The target is a copper-binding protein.

Target sequence: MLRSAGLGLAGAVAGCSGSSNGDGSGGETSGDGWAGGTNVAMTDSLKFEPETLTVNVGDTVTWKTVDSVAHSVTAYEEKLPDGAAYFASGGFDSESAARGAYPEGSVGADETYSHTFETAGEFPYFCIPHESGMRGTIVVE

Starting minibinder sequence: QEIEVTLLTQDYNPDYGKTVFNFLPELGDRKNSQAIAIVIDNVLRIVLKDGKRYVTRIFDIDTDDPDYAEKAIEIAKREAKEMFREKLEREAQ

Modelled complex:
Amino acid sequence: MLRSAGLGLAGAVAGCSGSSNGDGSGGETSGDGWAGGTNVAMTDSLKFEPETLTVNVGDTVTWKTVDSVAHSVTAYEEKLPDGAAYFASGGFDSESAARGAYPEGSVGADETYSHTFETAGEFPYFCIPHESGMRGTIVVE
Amino acid sequence: QEIEVTLLTQDYNPDYGKTVFNFLPELGDRKNSQAIAIVIDNVLRIVLKDGKRYVTRIFDIDTDDPDYAEKAIEIAKREAKEMFREKLEREAQ
Repeated sequence: MLRSAGLGLAGAVAGCSGSSNGDGSGGETSGDGWAGGTNVAMTDSLKFEPETLTVNVGDTVTWKTVDSVAHSVTAYEEKLPDGAAYFASGGFDSESAARGAYPEGSVGADETYSHTFETAGEFPYFCIPHESGMRGTIVVE
Repeated sequence: QEIEVTLLTQDYNPDYGKTVFNFLPELGDRKNSQAIAIVIDNVLRIVLKDGKRYVTRIFDIDTDDPDYAEKAIEIAKREAKEMFREKLEREAQ
């Protein structure tokens, strides 16, 4: 009756439920991390696709530069959940270190960067050279 | 055959006073997907990825000059062409 939980179900995937509930929002993809549900493409349109991705605690998200233009993955440090590990392509420990070192940490054509999310919450992030229009969020449930 | 260098993107971040230019050096089918110029604090840094390392060249530039971006692009194209040529020569060894 009150299955409101939806159960990560919506979103056109088997089971249709994401973790975020009912809506099956980020959960519309299901997969073990590569071809499907936990992958983000970085494109010559200067975008993260999908812009918002919902995953479960313990999942690894993999970003890939799928076209020609290099990008980066850099978390907004002050916006992360308390206690969460910082992440940035190149392996920097802080937002200021990542910004200062750029282009170190660039993800070039066909290269990837991965991070495993161990803390629930919302994780907004950006591409350093394209910050004005290239931002995304990982929602970890 | 001559190396061409195309400006792909240009982006200004007002929070840091930083402009980033992405370039694509090409010679025939050979391309370098990470040739970048960065202007911040009156310094122009041109960077080209070469395997797992970055080759860098640095110039002074006056960011108060209203034409600084155009000048940075000219310098960056010239330098990226030479840096890419050097990379290709090393690979031919």

Every structure and effect on binding here is a computed guess, presumably reasonable but never measured.

What does Y54W do in the binder's fifth strand, where Tyr54 has no assignable contacts because the starting design cannot be reliably placed on the target?

Prediction: The modelled interaction gets stronger, and this design becomes the parent sequence. Trp54 lies against target Pro103 and Ser106 and hydrogen-bonds to the Pro103 backbone. Its larger ring probably helps anchor the binder.

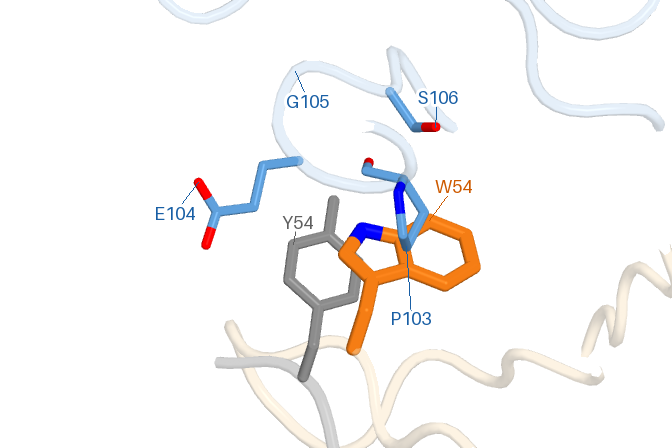
Y54W beside target Pro103 through Ser106, with the old side chain gray, the new one orange and target residues blue. These views use one predicted model apiece and draw its polar contacts as dashes; the text goes by what most predictions agree on, which may be fewer bonds.

In the first strand, Leu8 rests on target Val69. How does L8G fare?

Prediction: It comes out behind in the prediction, with no dependable binding arrangement. Glycine removes a hydrophobic contact and may also loosen the strand.

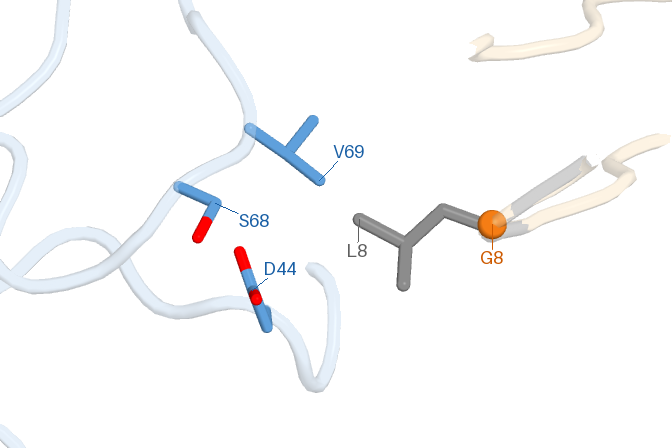
L8G, overlaid on the parent's pose, near target Asp44, Ser68 and Val69.

What about I38H, in the third strand, where Ile38 packs against target Tyr102?

Prediction: Predicted binding is weaker, and the binder's placement becomes uncertain. Polar histidine probably suits the aromatic surface less well than isoleucine.

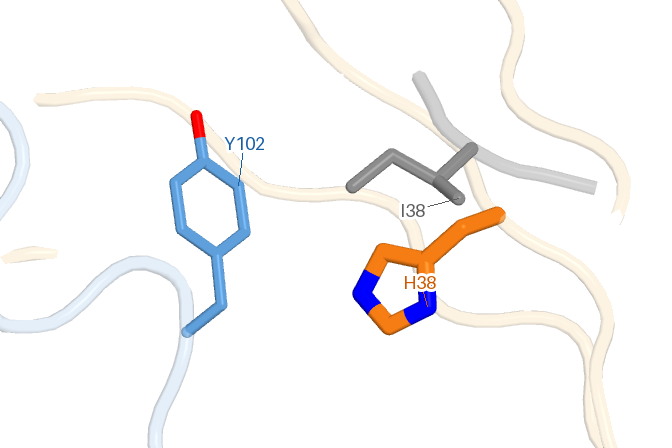
I38H beside target Tyr102.

First-strand Asp11 hydrogen-bonds to target Ser132, and loop residue Tyr16 to target Arg99. What follows from D11A+Y16K?

Prediction: Predicted binding is about the same, so the parent sequence stays. Ala11 grazes target Pro129 and His130, while Lys16 finds no lasting partner. The binder shifts, losing Lys49's salt bridge to target Glu111, but new hydrogen bonds to target His130 and Ala109 may compensate.

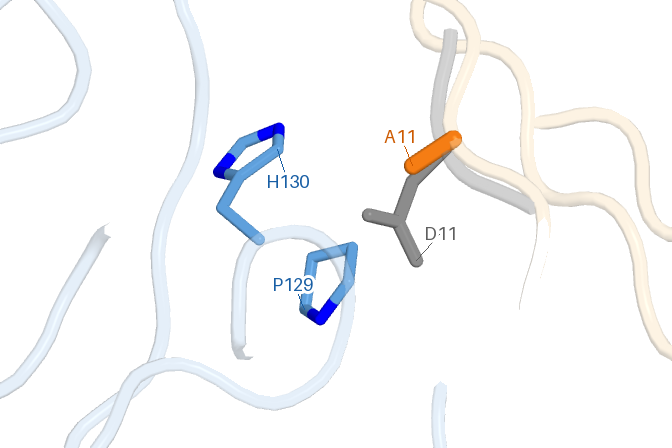
D11A in the new pose, near target Pro129 and His130.

Suppose Leu8, on target Val69, becomes a large aromatic residue. What does L8W bring?

Prediction: The modelled interaction is about as strong, and the mutation is not kept. The binder shifts, and Trp8 reaches target Asp44 and Leu46 as well as Val69. Leucine apparently supplies enough bulk already.

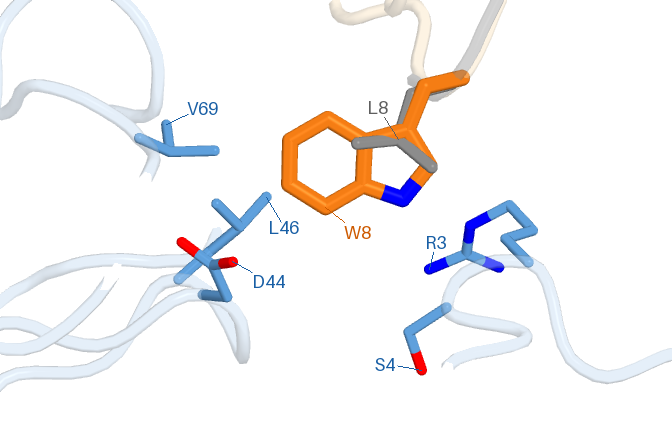
L8W in the new pose, near target Asp44, Leu46 and Val69.

Third-strand Ile36 only brushes target Tyr102. What happens with I36K?

Prediction: A large predicted loss, with no reliable placement of the binder. The light original contact hardly explains this, though lysine may force a charge into a hydrophobic part of the interface.

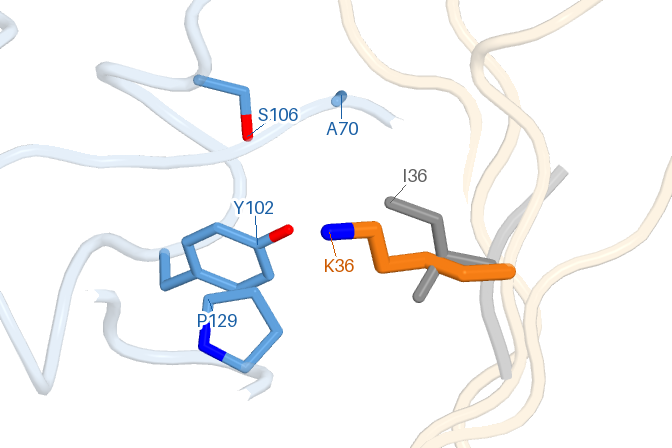
I36K, overlaid on the parent's pose, among target Ala70, Tyr102, Ser106 and Pro129.

On the same strand, Gln34 rests against target Ala70 and hydrogen-bonds to its backbone. How does Q34R compare?

Prediction: It is predicted to impair binding, and no clear pose emerges. Arginine may be too long or too costly to shield from water here.

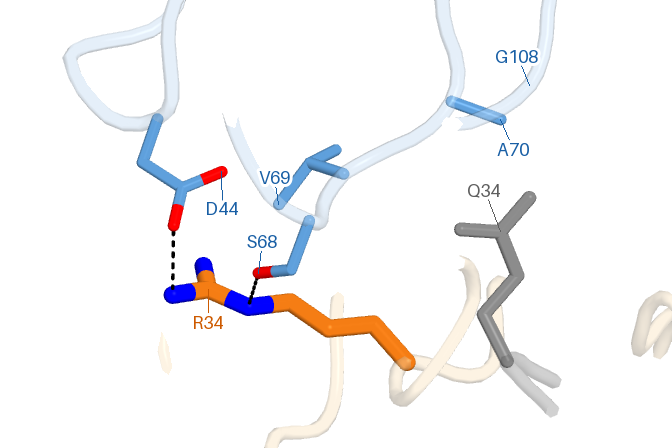
Q34R near target Ser68, Val69, Ala70 and Gly108.

What does Y12N do in the first strand, where Tyr12 just grazes target Ser132?

Prediction: It comes out about level in the prediction and is not carried forward. Asn12 has no stable target contact. The binder shifts, gaining contacts through Thr9 and Ser33 but losing the Lys49 salt bridge. Position 12 seems peripheral.

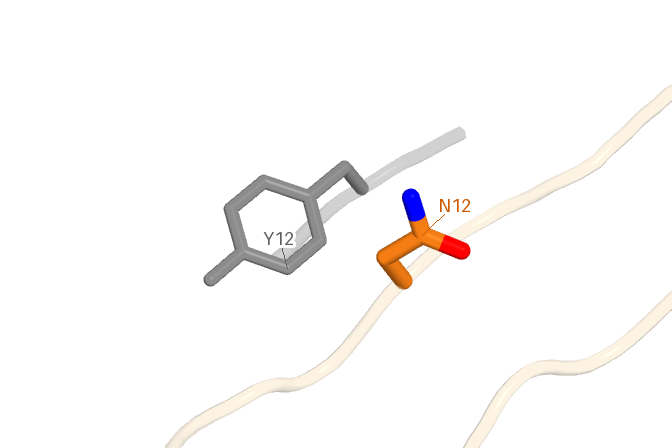
Y12N, with no target residue close enough to draw.

What if Gln34, with its packing and backbone hydrogen bond at target Ala70, is shortened by Q34V?

Prediction: Predicted binding is much stronger, making this the parent sequence. Val34 sits against target Ala70 and Ser106. The binder shifts, bringing Leu8 onto target Ser68 and Thr9 onto Val69, while Asp11 switches its hydrogen bond from target Ser132 to His130. Binder Asn22 loses its bond to His130, and Trp54 its packing on Pro103. A compact, strand-favoring hydrophobic residue probably seats the sheet better than glutamine or arginine.

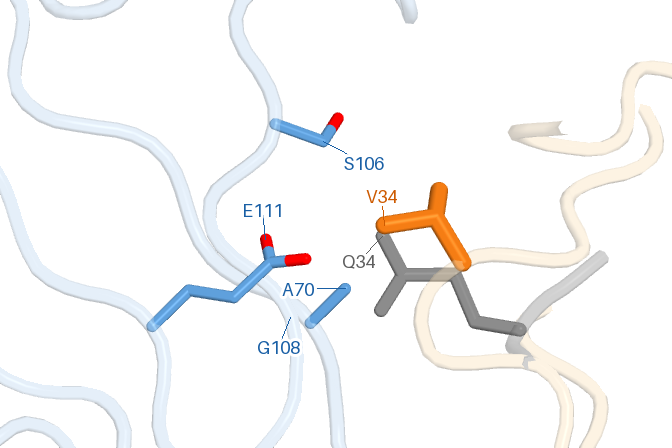
Q34V in the new pose, among target Ala70, Ser106, Gly108 and Glu111.

Fourth-strand Val47 leans on target Pro103. What is the effect of V47S?

Prediction: The modelled interaction gets weaker. Ser47 scarcely reaches Pro103, and binder Ile38 also loses its packing there, although Trp54 regains it. Small, polar serine probably covers the proline ring poorly.

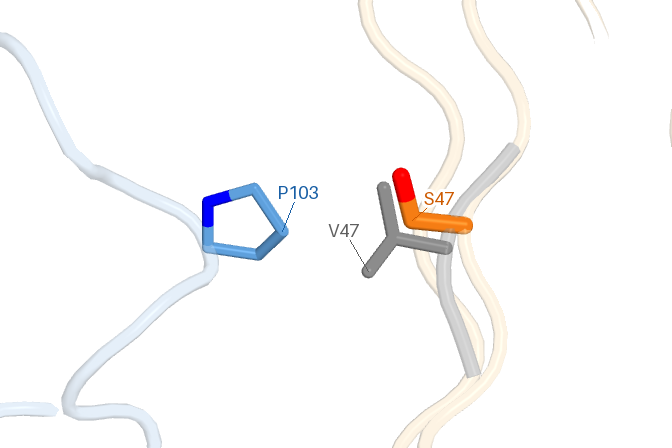
V47S beside target Pro103.

Tyr16 now lies against target Arg99, and second-strand Val20 against target Tyr102 and Pro129. Where does Y16Q+V20F land?

Prediction: It comes out ahead in the prediction and becomes the parent sequence. Gln16 only skims Arg99, while Phe20 keeps valine's partners and adds target Ile128. Binder Thr9 gains a hydrogen bond to target His130, and Lys18 one to the Arg99 backbone. Fuller packing by phenylalanine is a plausible reason, but either mutation could contribute.

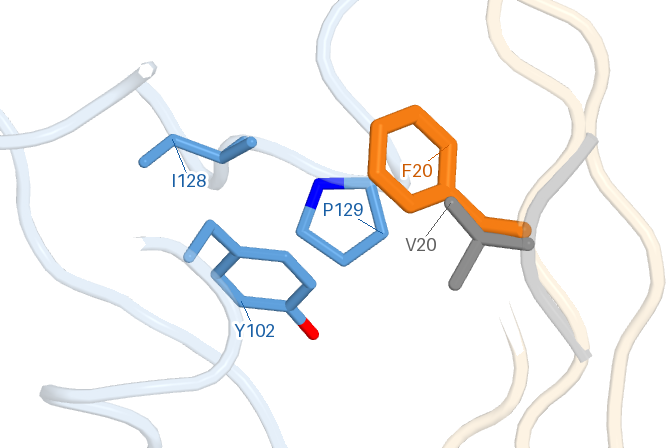
V20F against target Tyr102, Ile128 and Pro129.

Asp11 packs against and hydrogen-bonds to target His130, while Gln16 skims target Arg99. What comes of D11N+Q16E?

Prediction: Little changes in predicted binding, and the parent sequence stands. Asn11 only brushes target Pro129 and His130. Glu16 forms a salt bridge with Arg99 but approaches the like charge of target Glu131, so gains and costs may cancel.

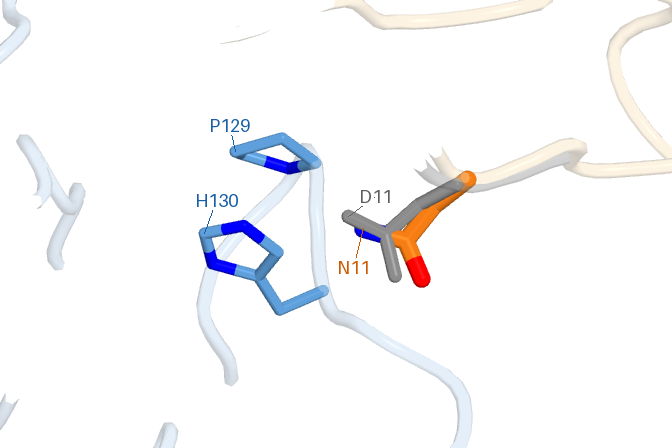
D11N near target Pro129 and His130.

And Q16Y+V55I, which replaces Gln16, lightly touching target Arg99, and fifth-strand Val55, which has no regular target partner?

Prediction: The pair is predicted to impair binding severely. Tyr16 packs against Arg99 and hydrogen-bonds to it, while Ile55 still lacks a steady partner. These contacts do not explain the loss, and neither mutation can be blamed alone.

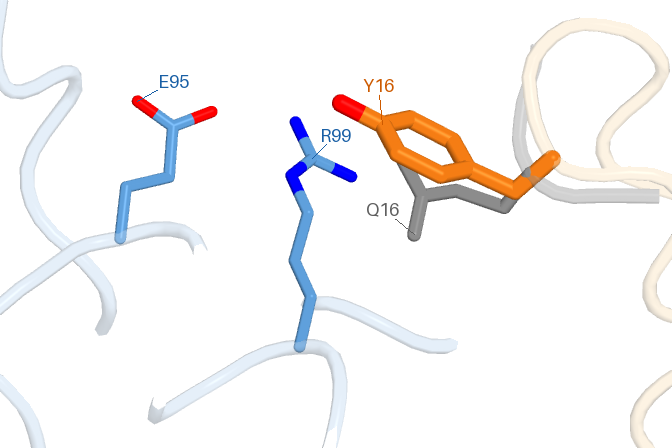
Q16Y in the new pose, near target Glu95 and Arg99.

What does Q16M do by itself, at that same light contact with target Arg99?

Prediction: There is no clear predicted gain or loss, so Gln16 stays. Met16 packs against target Arg99 and Ile128. That may be offset elsewhere, as binder Phe20 leaves Ile128 and the hydrogen bonds from Thr9 and Lys18 disappear.

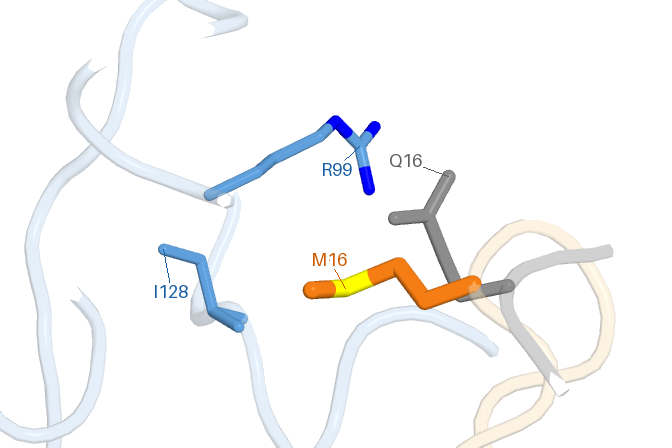
Q16M beside target Arg99 and Ile128.

Leu8 now touches both Ser68 and Val69 of the target. How does L8V do?

Prediction: Predicted binding is weaker. Val8 keeps only Val69, and binder Asn22 loses its packing on that residue. Together with glycine and tryptophan, this suggests that position 8 needs at least leucine's reach.

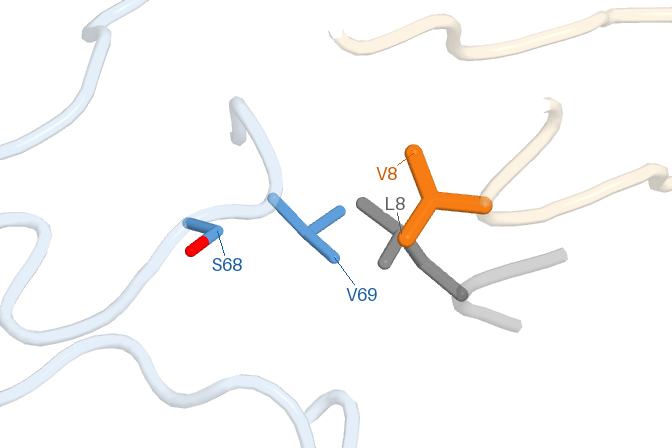
L8V beside target Ser68 and Val69.

First-strand Asn13 hydrogen-bonds to target Glu131. What happens when N13R puts a positive charge there?

Prediction: A predicted loss, even though Arg13 packs against Glu131 and forms a salt bridge with it. Binder Asp15 now also lies near that glutamate, and their repulsion may outweigh the benefit.

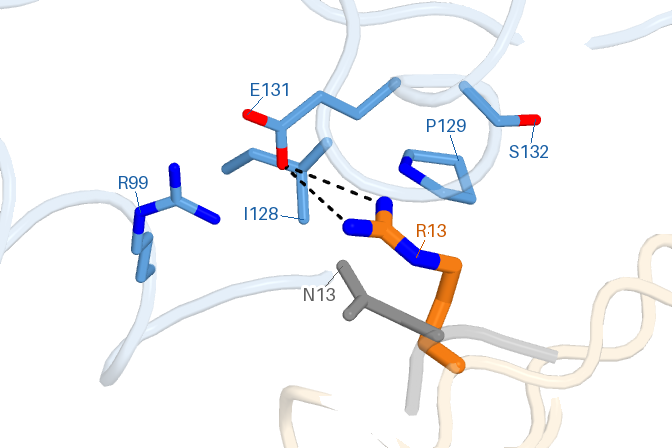
N13R near target Pro129, Glu131 and Ser132.

Asp11 hydrogen-bonds to target His130, and Phe20 covers target Tyr102, Ile128 and Pro129. What does D11E+F20V give?

Prediction: This design comes out behind in the prediction. Glu11 touches His130 without the hydrogen bond, Val20 misses Ile128, and binder Thr9 and Lys18 lose their hydrogen bonds. That fits a benefit from a ring at position 20, although Glu11 may share responsibility.

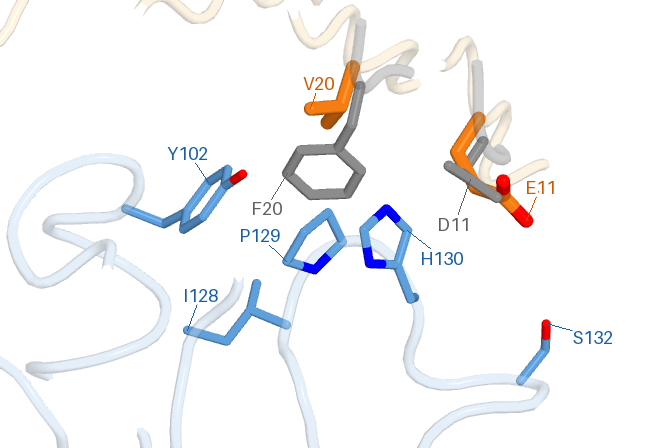
D11E+F20V near target Tyr102, Ile128, Pro129 and His130.

What if F20Y adds a hydroxyl to the ring lying on target Tyr102, Ile128 and Pro129?

Prediction: Predicted binding holds about steady, and Phe20 stays. The binder shifts, but Tyr20 keeps the same partners, suggesting that the ring matters more than the hydroxyl.

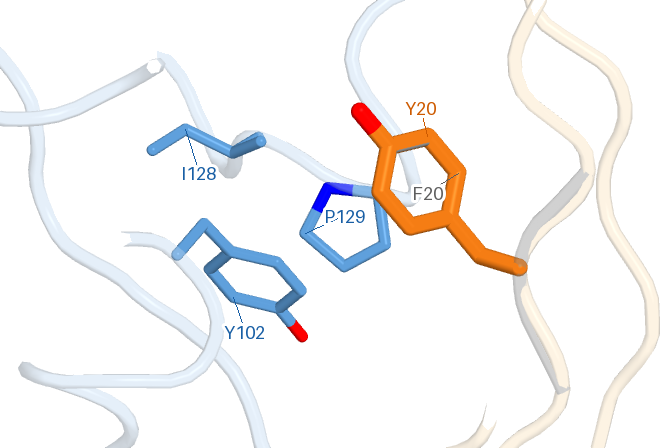
F20Y in the new pose, against target Tyr102, Ile128 and Pro129.

The best design overall carries Y16Q+V20F+Q34V+Y54W, with a confidently modelled interface and much stronger predicted binding than the start.

Its sequence is: QEIEVTLLTQDYNPDQGKTFFNFLPELGDRKNSVAIAIVIDNVLRIVLKDGKRWVTRIFDIDTDDPDYAEKAIEIAKREAKEMFREKLEREAQ

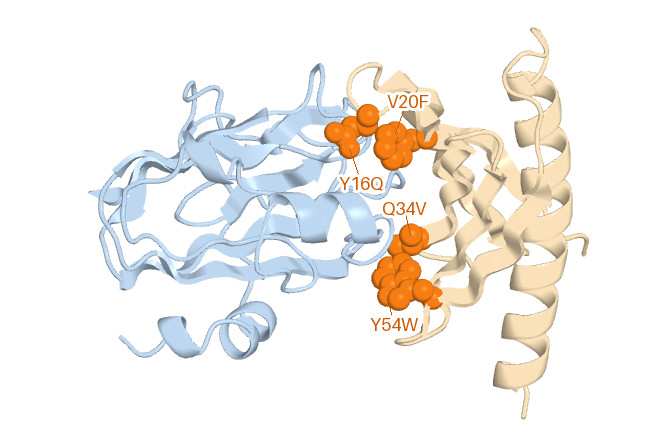
The final complex, with the target pale blue, the binder pale orange and side chains that differ from the start as orange spheres.

The predictions favor a sheet that presents hydrophobic side chains to the target's loops. Binder Ile36 and Ile38 cover target Tyr102 and Pro103, with Val47 and a large Trp54 also on Pro103. Position 34 favors compact valine against target Ala70 and Ser106, and position 8 at least leucine's size against target Ser68 and Val69. At position 20, either phenylalanine or tyrosine spans target Tyr102, Ile128 and Pro129.

Polar contacts surround this core. Binder Thr9 and Asp11 hydrogen-bond to target His130, Asn13 to Glu131, and Lys18 and Asn22 to the backbones of Arg99 and Ala70, while binder Ser33 and Lys49 engage target Glu111. Positions 12 and 16 appear more tolerant, though Q16Y+V55I is strongly disfavored as a pair. The predictions argue against polar or charged residues at 36, 38 and 47, small ones at 8, and arginine at 13 or 34, and an added salt bridge is no guarantee of a predicted gain.